# Nanobody mutations at a YcgR-like domain interface

The target is the MrkH-like YcgR-like domain-containing protein of Klebsiella pneumoniae.

Target sequence: MTEGTIKTSKYEIIAIFREELRKRTEIEIFFNNTSIITQLTRVDFAEFHIQTHRKIPSGHKIRFLLHSDSGKIEFNAALTKHDNSGVDKGIRYAFSLPECLQVVQRRRDPRFRLRHEHDFLLPRPP

Starting nanobody, numbered sequentially along the chain: QVQLVESGGGLVQAGGSLRLSCAASGYTFSISFMGWFRQAPGKEREGVAAMWAGDENPLYADSVKGRFTISRDKGKNTVYLQMDSLKPEDTATYYCAAGLGATIPGGSFHWGQGTQVTVSS

Predicted complex (target, then binder):
């Protein structure tokens, strides 16, 4: 299981998500045999949030794909709550932070982002 | 070896204030994260406040927003937690933590030994 897998603590995952939030990285959310693309809107110590007009089902973990500059980051997360009081702005969904992240695609060529190595995304300095 | 040195804990009455300090030393990589966590007896360790390099917006737990302020000493790897309007519910062992390396997967995470904060009624 080591290739393309990120072994991170919950707090390191928060750091990654905050960076992708700041970069306005596209996040793809898969459910009901389809997907939607949106952005992270908030990250805190326990949860991350997204916003969409689509109804996301509850009751099981949802698959996500972050389209990061460093590669595609895949994870699963469970819906914890939603709030649709901002009717014209869509529904805000909160998900529990995932236990780990998996890098599924990295590339050396910008036109083809597939990484063939299984090193950490952020190697330690020499 | 990375070392985190905490100070400032103690006993204080409800409504009072404390300031915690944490200095990091012995590191060979840049510090990407510094923060404060706490653990009360019988509870899981929880995040209180944190700062990331390159991100000027601190993260706070909802339970401490408006009462606690995290800050850092510019040019030093020292982080502070100013704790105002303390409540008995804030009683816990407070741990400093630091993340080393880049913010994308792969890096190390280090804890201090903790300092006790006790808030009496």
């Amino acid at each position: 299981m080591t290739e393309g897998t990120i072994k991170t603590s919950k707090y390191e995952i928060i750091a990654i998500f905050r960076e992708e939030l700041r970069k306005r990285t596209e996040i793809e959310i898969f459910f009901n045999n389809t997907s939607i693309i949106t952005q992270l809107t908030r990250v805190d110590f326990a949860e991350f949030h997204i916003q969409t007009h689509r109804k996301i089902p509850s009751g099981h973990k949802i698959r996500f794909l972050l389209h990061s500059d460093s590669g595609k980051i895949e994870f699963n997360a469970a819906l914890t709550k939603h709030d649709n009081s901002g009717v014209d702005k869509g529904i805000r969904y909160a998900f529990s932070l995932p236990e780990c992240l998996q890098v599924v695609q990295r590339r050396r060529d910008p036109r083809f982002r597939l990484r063939h190595e299984h090193d950490f995304l952020l190697p330690r300095p020499p | 070896q990375v070392q985190l040195v905490e100070s400032g804990g103690g006993l204080v009455q409800a409504g009072g204030s404390l300031r915690l300090s944490c200095a990091a030393s012995g590191y060979t990589f840049s510090i990407s994260f510094m923060g404060w966590f706490r653990q009360a007896p019988g509870k899981e360790r929880e995040g209180v406040a944190a700062m990331w390099a390159g991100d000027e917006n601190p993260l706070y737990a909802d339970s401490v927003k408006g009462r606690f302020t995290i800050s850092r000493d510019k040019g030093k790897n020292t982080v502070y937690l100013q704790m105002d309007s303390l409540k008995p519910e804030d009683t816990a062992t407070y741990y400093c933590a630091a993340g080393l390396g880049a913010t994308i997967p792969g890096g190390s995470f280090h804890w201090g030994q903790g300092t006790q904060v006790t808030v009496s009624s």

All structures and effects on binding are computational predictions, not measurements.

## 1. Trp52Phe and Gly99Leu

In the starting nanobody, Trp52 of CDR2 rests against target Ile14, Ala15 and Arg18, while Gly99 of CDR3 has no stable contact. The mutant's predicted affinity is higher, and it becomes the parent. Phe52 covers the same helical patch, and Leu99 grazes target Ala15. In a shifted pose, binder Ile104 gains target Ser70 and Val103, and binder Pro105 makes a backbone hydrogen bond to target Lys7. The smaller ring may let CDR3 settle closer, although neither mutation is tested alone.

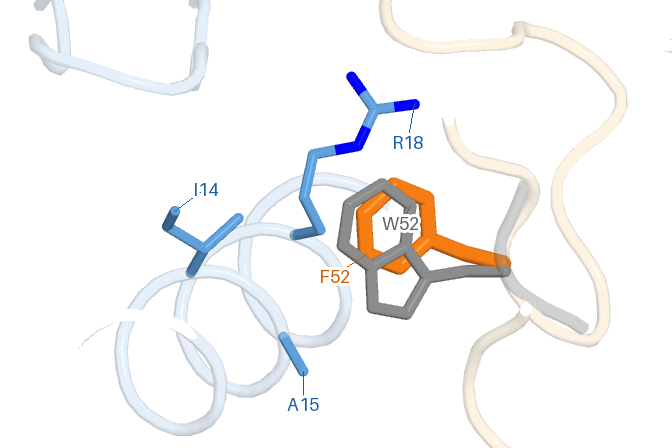
Trp52Phe beside target Ile14, Ala15 and Arg18 (blue), with the old side chain (gray) overlaid on the pose of the new one (orange). The close-ups each come from a single predicted structure, whose polar contacts are dashed; some don't hold up in repeat predictions, and the text doesn't count them.

## 2. Phe29Ile, Phe52Leu, Leu59Ile and Ile104Arg

Phe29 has no steady partner, Phe52 covers the helical patch, Leu59 meets target Asp44 and Phe45, and Ile104 contacts target Ile16, Ser70, Ile73 and Val103. The modelled interface deteriorates. Ile59 adds target Arg18, but Leu52 loses target Ile14 and Arg104 disengages, plausibly because its charge suits that largely nonpolar site poorly.

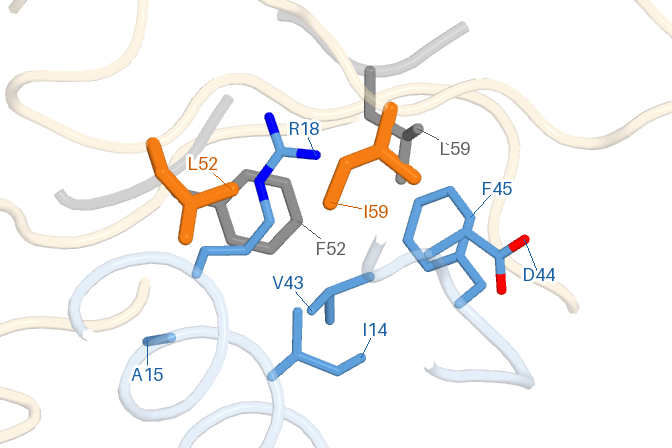
Leu59Ile and Phe52Leu with target Ile14, Arg18, Asp44 and Phe45.

## 3. Phe52Ile, Leu99Asp, Pro105Thr and Gly107Ala

Phe52 lies on the helical patch, Pro105 bonds to target Lys7, and Leu99 and Gly107 brush target Ala15 and Glu12, respectively. Predicted binding is reduced. Ile52 retains only target Arg18, Thr105 and Ala107 make no lasting contact, and Asp99 approaches target Glu12. Lost packing and repulsion between the carboxylates may both contribute.

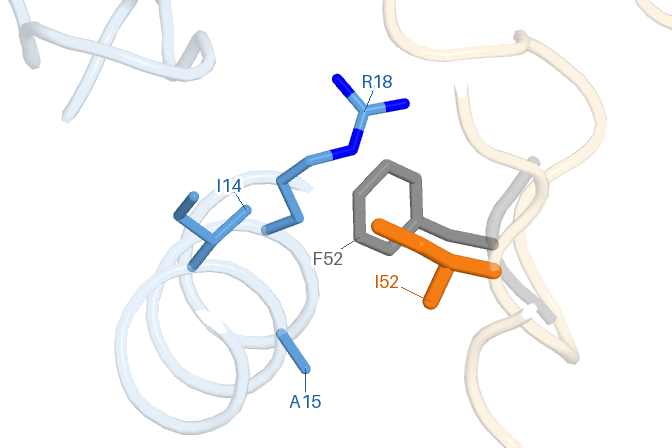
Phe52Ile with target Ile14, Ala15 and Arg18.

## 4. Tyr27Leu, Thr103Tyr, Ile104Phe and Phe109Met

Tyr27 has no stable contact. In CDR3, Thr103 touches target Ala15 and Ile16 and hydrogen-bonds to Glu19, Ile104 occupies its nonpolar site, and Phe109 leans on target Tyr11. This mutant comes out ahead in the prediction and becomes the parent.

Tyr103 lies against target Ile16, Glu19 and Ser70, hydrogen-bonding to Glu20 and the Ile16 backbone. Phe104 takes over the backbone bond to target Lys7, and Met109 keeps target Tyr11. The pose moves, bringing binder Ile31 and Met34 onto target Phe120 and binder Phe33 onto target Tyr11. This wider hydrophobic footprint may explain the gain, which cannot be assigned to one mutation.

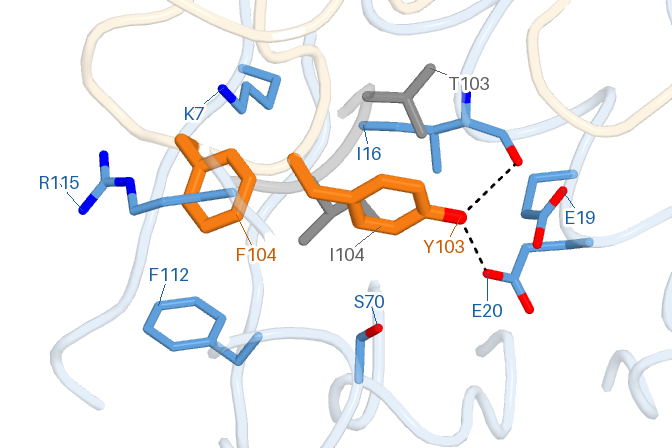
Thr103Tyr and Ile104Phe with target Lys7, Ile16, Glu19, Glu20 and Ser70.

## 5. Phe29Arg, Phe52Val, Ala102Met and Met109Trp

Phe29 is unengaged, Phe52 covers the helical patch, Ala102 makes a backbone bond to target Lys7, and Met109 contacts target Tyr11. Predicted affinity is much lower. Met102 reaches target Ala15, Ile16 and Glu19, and Trp109 adds a hydrogen bond to target Ser9, but Val52 keeps only target Arg18. The new contacts apparently cannot offset lost packing in the altered pose.

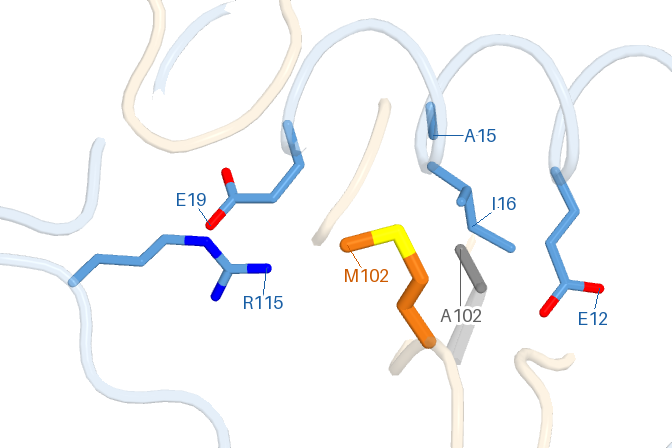
Ala102Met with target Ala15, Ile16 and Glu19.

## 6. Asp55Gly, Ala102Met, Phe104Tyr and Met109Phe

Asp55 forms a salt bridge with target Arg18 and touches Arg22. Ala102 and Phe104 bond to target Lys7, and Met109 meets target Tyr11. The modelled interface deteriorates sharply. Phe109 keeps that partner, but Met102 moves to the target helix and Tyr104 to target Val103 and Gln105. Losing the salt bridge and the Lys7 bonds is a likely cost.

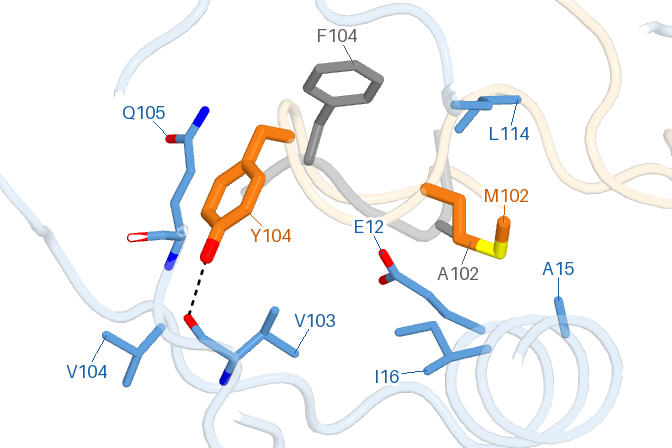
Phe104Tyr and Ala102Met with target Ala15, Ile16, Val103 and Gln105.

## 7. Thr28Tyr, Phe29Leu, Leu59Pro and Phe104Leu

Thr28 and Phe29 lack steady partners, Leu59 sits on target Asp44 and Phe45, and Phe104 bonds to target Lys7. The mutant falls far behind in the prediction. Leu104 preserves the backbone bond, while Pro59 trades target Asp44 for Arg18. Binder Phe37 loses target Phe45, and binder Asp62 its salt bridge to target Arg42, suggesting that proline disturbs the adjoining framework contacts.

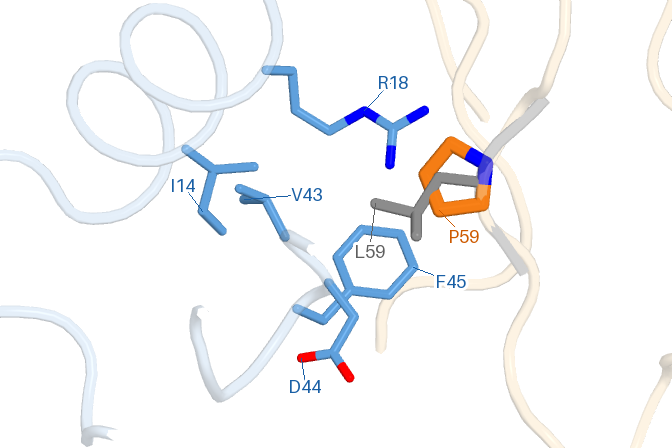
Leu59Pro with target Arg18, Asp44 and Phe45.

## 8. Ser30Asp, Phe33His, Phe52Leu and Pro105Arg

Ser30 and Pro105 skim target Arg115 and Lys7, respectively, while Phe33 meets target Tyr11 and Phe52 the helical patch. Predicted binding is greatly reduced. His33 moves to target Ala15, Leu52 holds only target Arg18, and CDR1 leaves target Phe120. Removing both phenyl rings probably weakens hydrophobic packing.

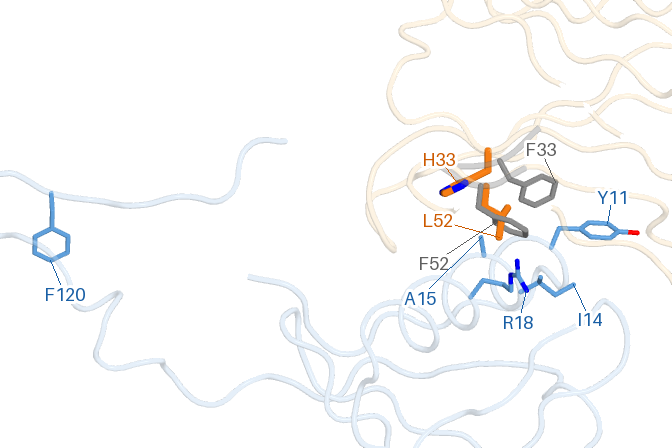
Phe52Leu and Phe33His with target Tyr11, Ala15, Arg18 and Phe120.

## 9. Met109Ser

Met109 of CDR3 lies against the ring of target Tyr11. With this single mutation, predicted affinity is far lower. Ser109 makes no stable contact, probably because it is too short and polar to cover the ring.

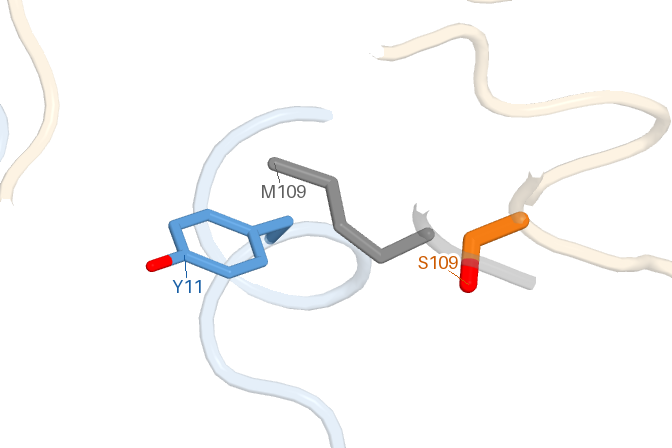
Met109Ser with target Tyr11.

## 10. Thr28Ile, Phe29Gly, Met51Val and Phe52Tyr

Thr28 and Phe29 are unengaged, Met51 grazes target Phe120, and Phe52 covers the helical patch. The mutant comes out behind in the prediction. Tyr52 keeps the patch, but the pose shifts and binder Ile31, Met34 and Val51 no longer meet target Phe120. That loss may matter, although the mutation responsible is unclear.

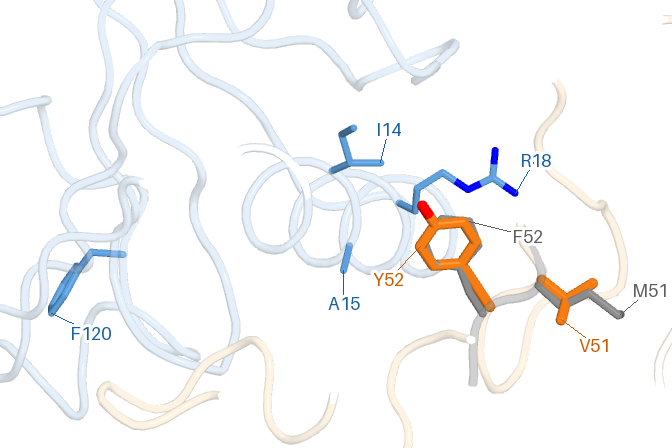
Phe52Tyr and Met51Val with target Ile14, Ala15, Arg18 and Phe120.

## 11. Ile31Val, Asn57Tyr, Gly101Asn and Gly107Pro

Ile31 contacts target Phe120, and Asn57 makes a backbone bond to target Arg18. Both glycines brush target Glu12, and Gly101 also target Lys7. Predicted binding is reduced. Tyr57 keeps the bond, but the shorter Val31 scarcely reaches target Phe120. Although CDR3 gains contacts elsewhere, these may be outweighed by the loss of binder Phe37 from target Phe45 and binder Asp62 from target Arg42.

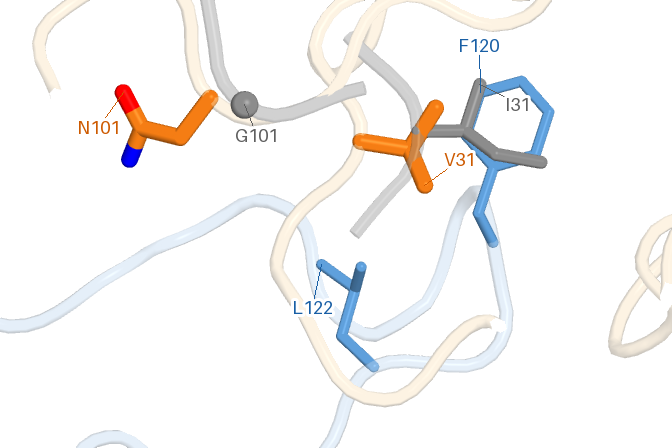
Ile31Val and Gly101Asn with target Phe120 and Leu122.

## 12. Pro58Gly

Pro58 of CDR2 only lightly touches target Arg18. The modelled interface deteriorates markedly. Gly58 loses that touch, while binder Leu59 gains contact with Arg18. These small changes do not explain the result; proline's rigidity may help hold CDR2 in shape.

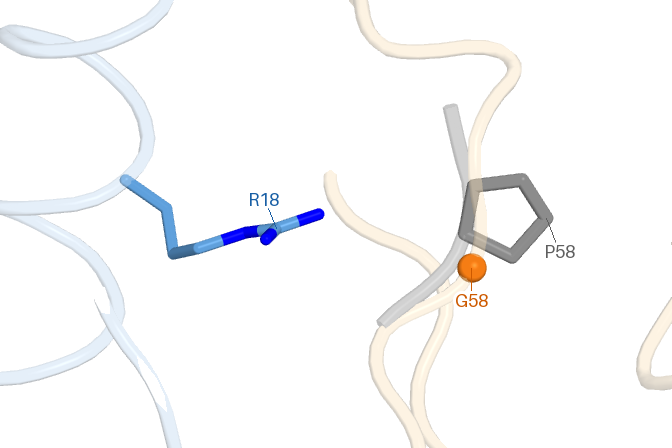
Pro58Gly with target Arg18.

## 13. Leu59Ser

Leu59 rests on target Asp44 and Phe45. Predicted affinity is much lower for the mutant. Ser59 still touches Phe45 and hydrogen-bonds to target Arg18, but binder Phe37, Asp55 and Asp62 lose target Phe45, Arg22 and Arg42, respectively. The same losses accompany Leu59Pro, suggesting that leucine's shape supports the surrounding interface.

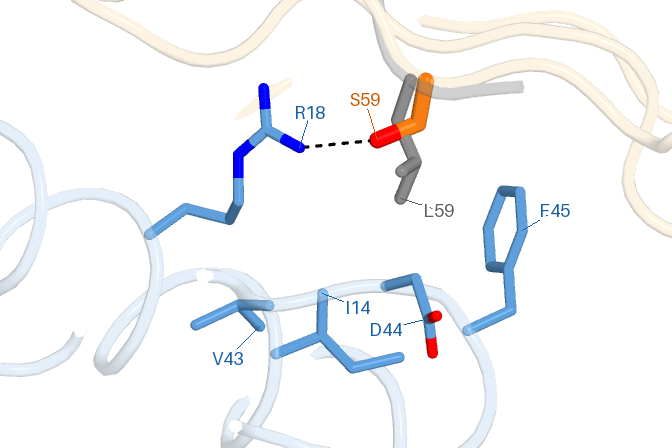
Leu59Ser with target Arg18, Asp44 and Phe45.

## 14. Ser30Phe and Phe33Trp

In CDR1, Ser30 skims target Arg115 and Phe33 contacts target Tyr11. The prediction places this mutant behind the parent. Phe30 reaches target Leu114, and Trp33 adds target Ala15 and a hydrogen bond to the Tyr11 backbone. Binder Ala102 loses its bond to target Lys7, but the contacts offer no clear explanation.

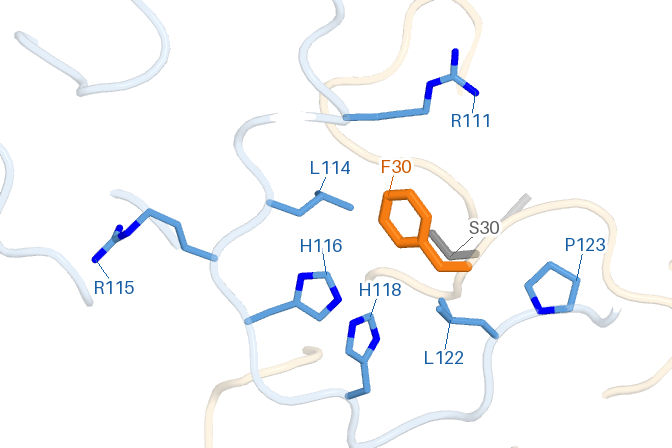
Ser30Phe with target Leu114, Arg115 and Leu122.

## 15. Ser32Arg and Phe52Asp

Ser32 has no steady partner, and Phe52 spans target Ile14, Ala15 and Arg18. Predicted binding is reduced. Arg32 and Asp52 form salt bridges with target Glu19 and Arg18, respectively, but binder Asp55 loses its own bridge to Arg18 and CDR1 slips off target Phe120. The new ion pairs seem a poor exchange for nonpolar packing.

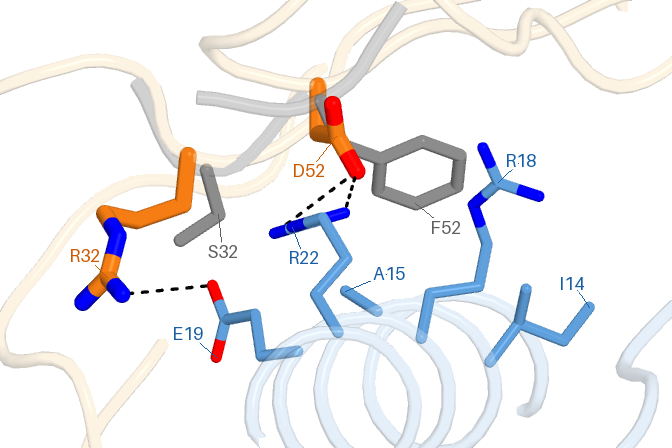
Phe52Asp and Ser32Arg with target Ile14, Ala15, Arg18 and Glu19.

## 16. Tyr103Ser

Tyr103 lies against target Ile16, Glu19 and Ser70 and hydrogen-bonds to Glu20 and the Ile16 backbone. The modelled interface improves, and the mutation is kept. Ser103 only grazes target Arg111, Phe112 and Arg113. Binder Ala102 and Phe104 release target Lys7, and Ala102 pairs backbone to backbone with target Leu114. Binder Ala50 and Val79 gain target Phe45 and Phe120, respectively. Removing the bulky ring may free CDR3 to lie along this target loop.

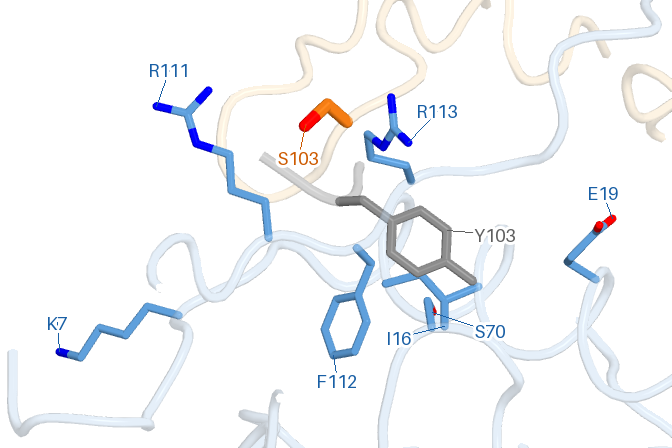
Tyr103Ser with target Ile16, Glu19, Ser70, Arg111, Phe112 and Arg113.

## Final design and target preferences

The best design carries Tyr27Leu, Trp52Phe, Gly99Leu, Thr103Ser, Ile104Phe and Phe109Met. It comes out far ahead of the start in the prediction, with a confidently modelled interface.

Final sequence: QVQLVESGGGLVQAGGSLRLSCAASGLTFSISFMGWFRQAPGKEREGVAAMFAGDENPLYADSVKGRFTISRDKGKNTVYLQMDSLKPEDTATYYCAALLGASFPGGSMHWGQGTQVTVSS

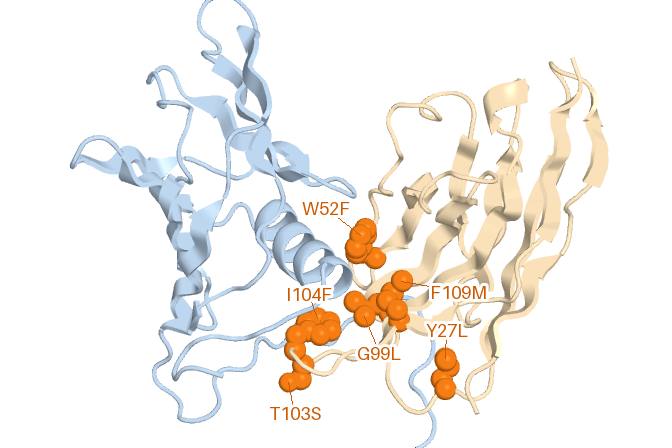
The final complex, with the target pale blue, the binder pale orange and side chains that differ from the start as orange spheres.

The predictions favor nonpolar cover for target Tyr11 and Phe45, with the clearest evidence at binder Met109 and Leu59, and they favor keeping binder Pro58. Phenylalanine appears preferred at binder position 52, against target Ile14, Ala15 and Arg18, although it is never varied alone. Around this core, binder Ile31, Met34 and Val79 cover target Phe120, and the acidic binder Asp55 and Asp62 pair with target Arg18 and Arg42.

In CDR3, serine is favored over tyrosine at 103, alongside backbone pairing with target Phe112 and Leu114 and a binder Phe104 ring against target Glu12, Ala15, Ile16 and Leu114. The predictions argue against serine at binder position 59 or 109, glycine at 58 and, less directly, aliphatic or acidic residues at 52 and new contacts gained at the expense of the core.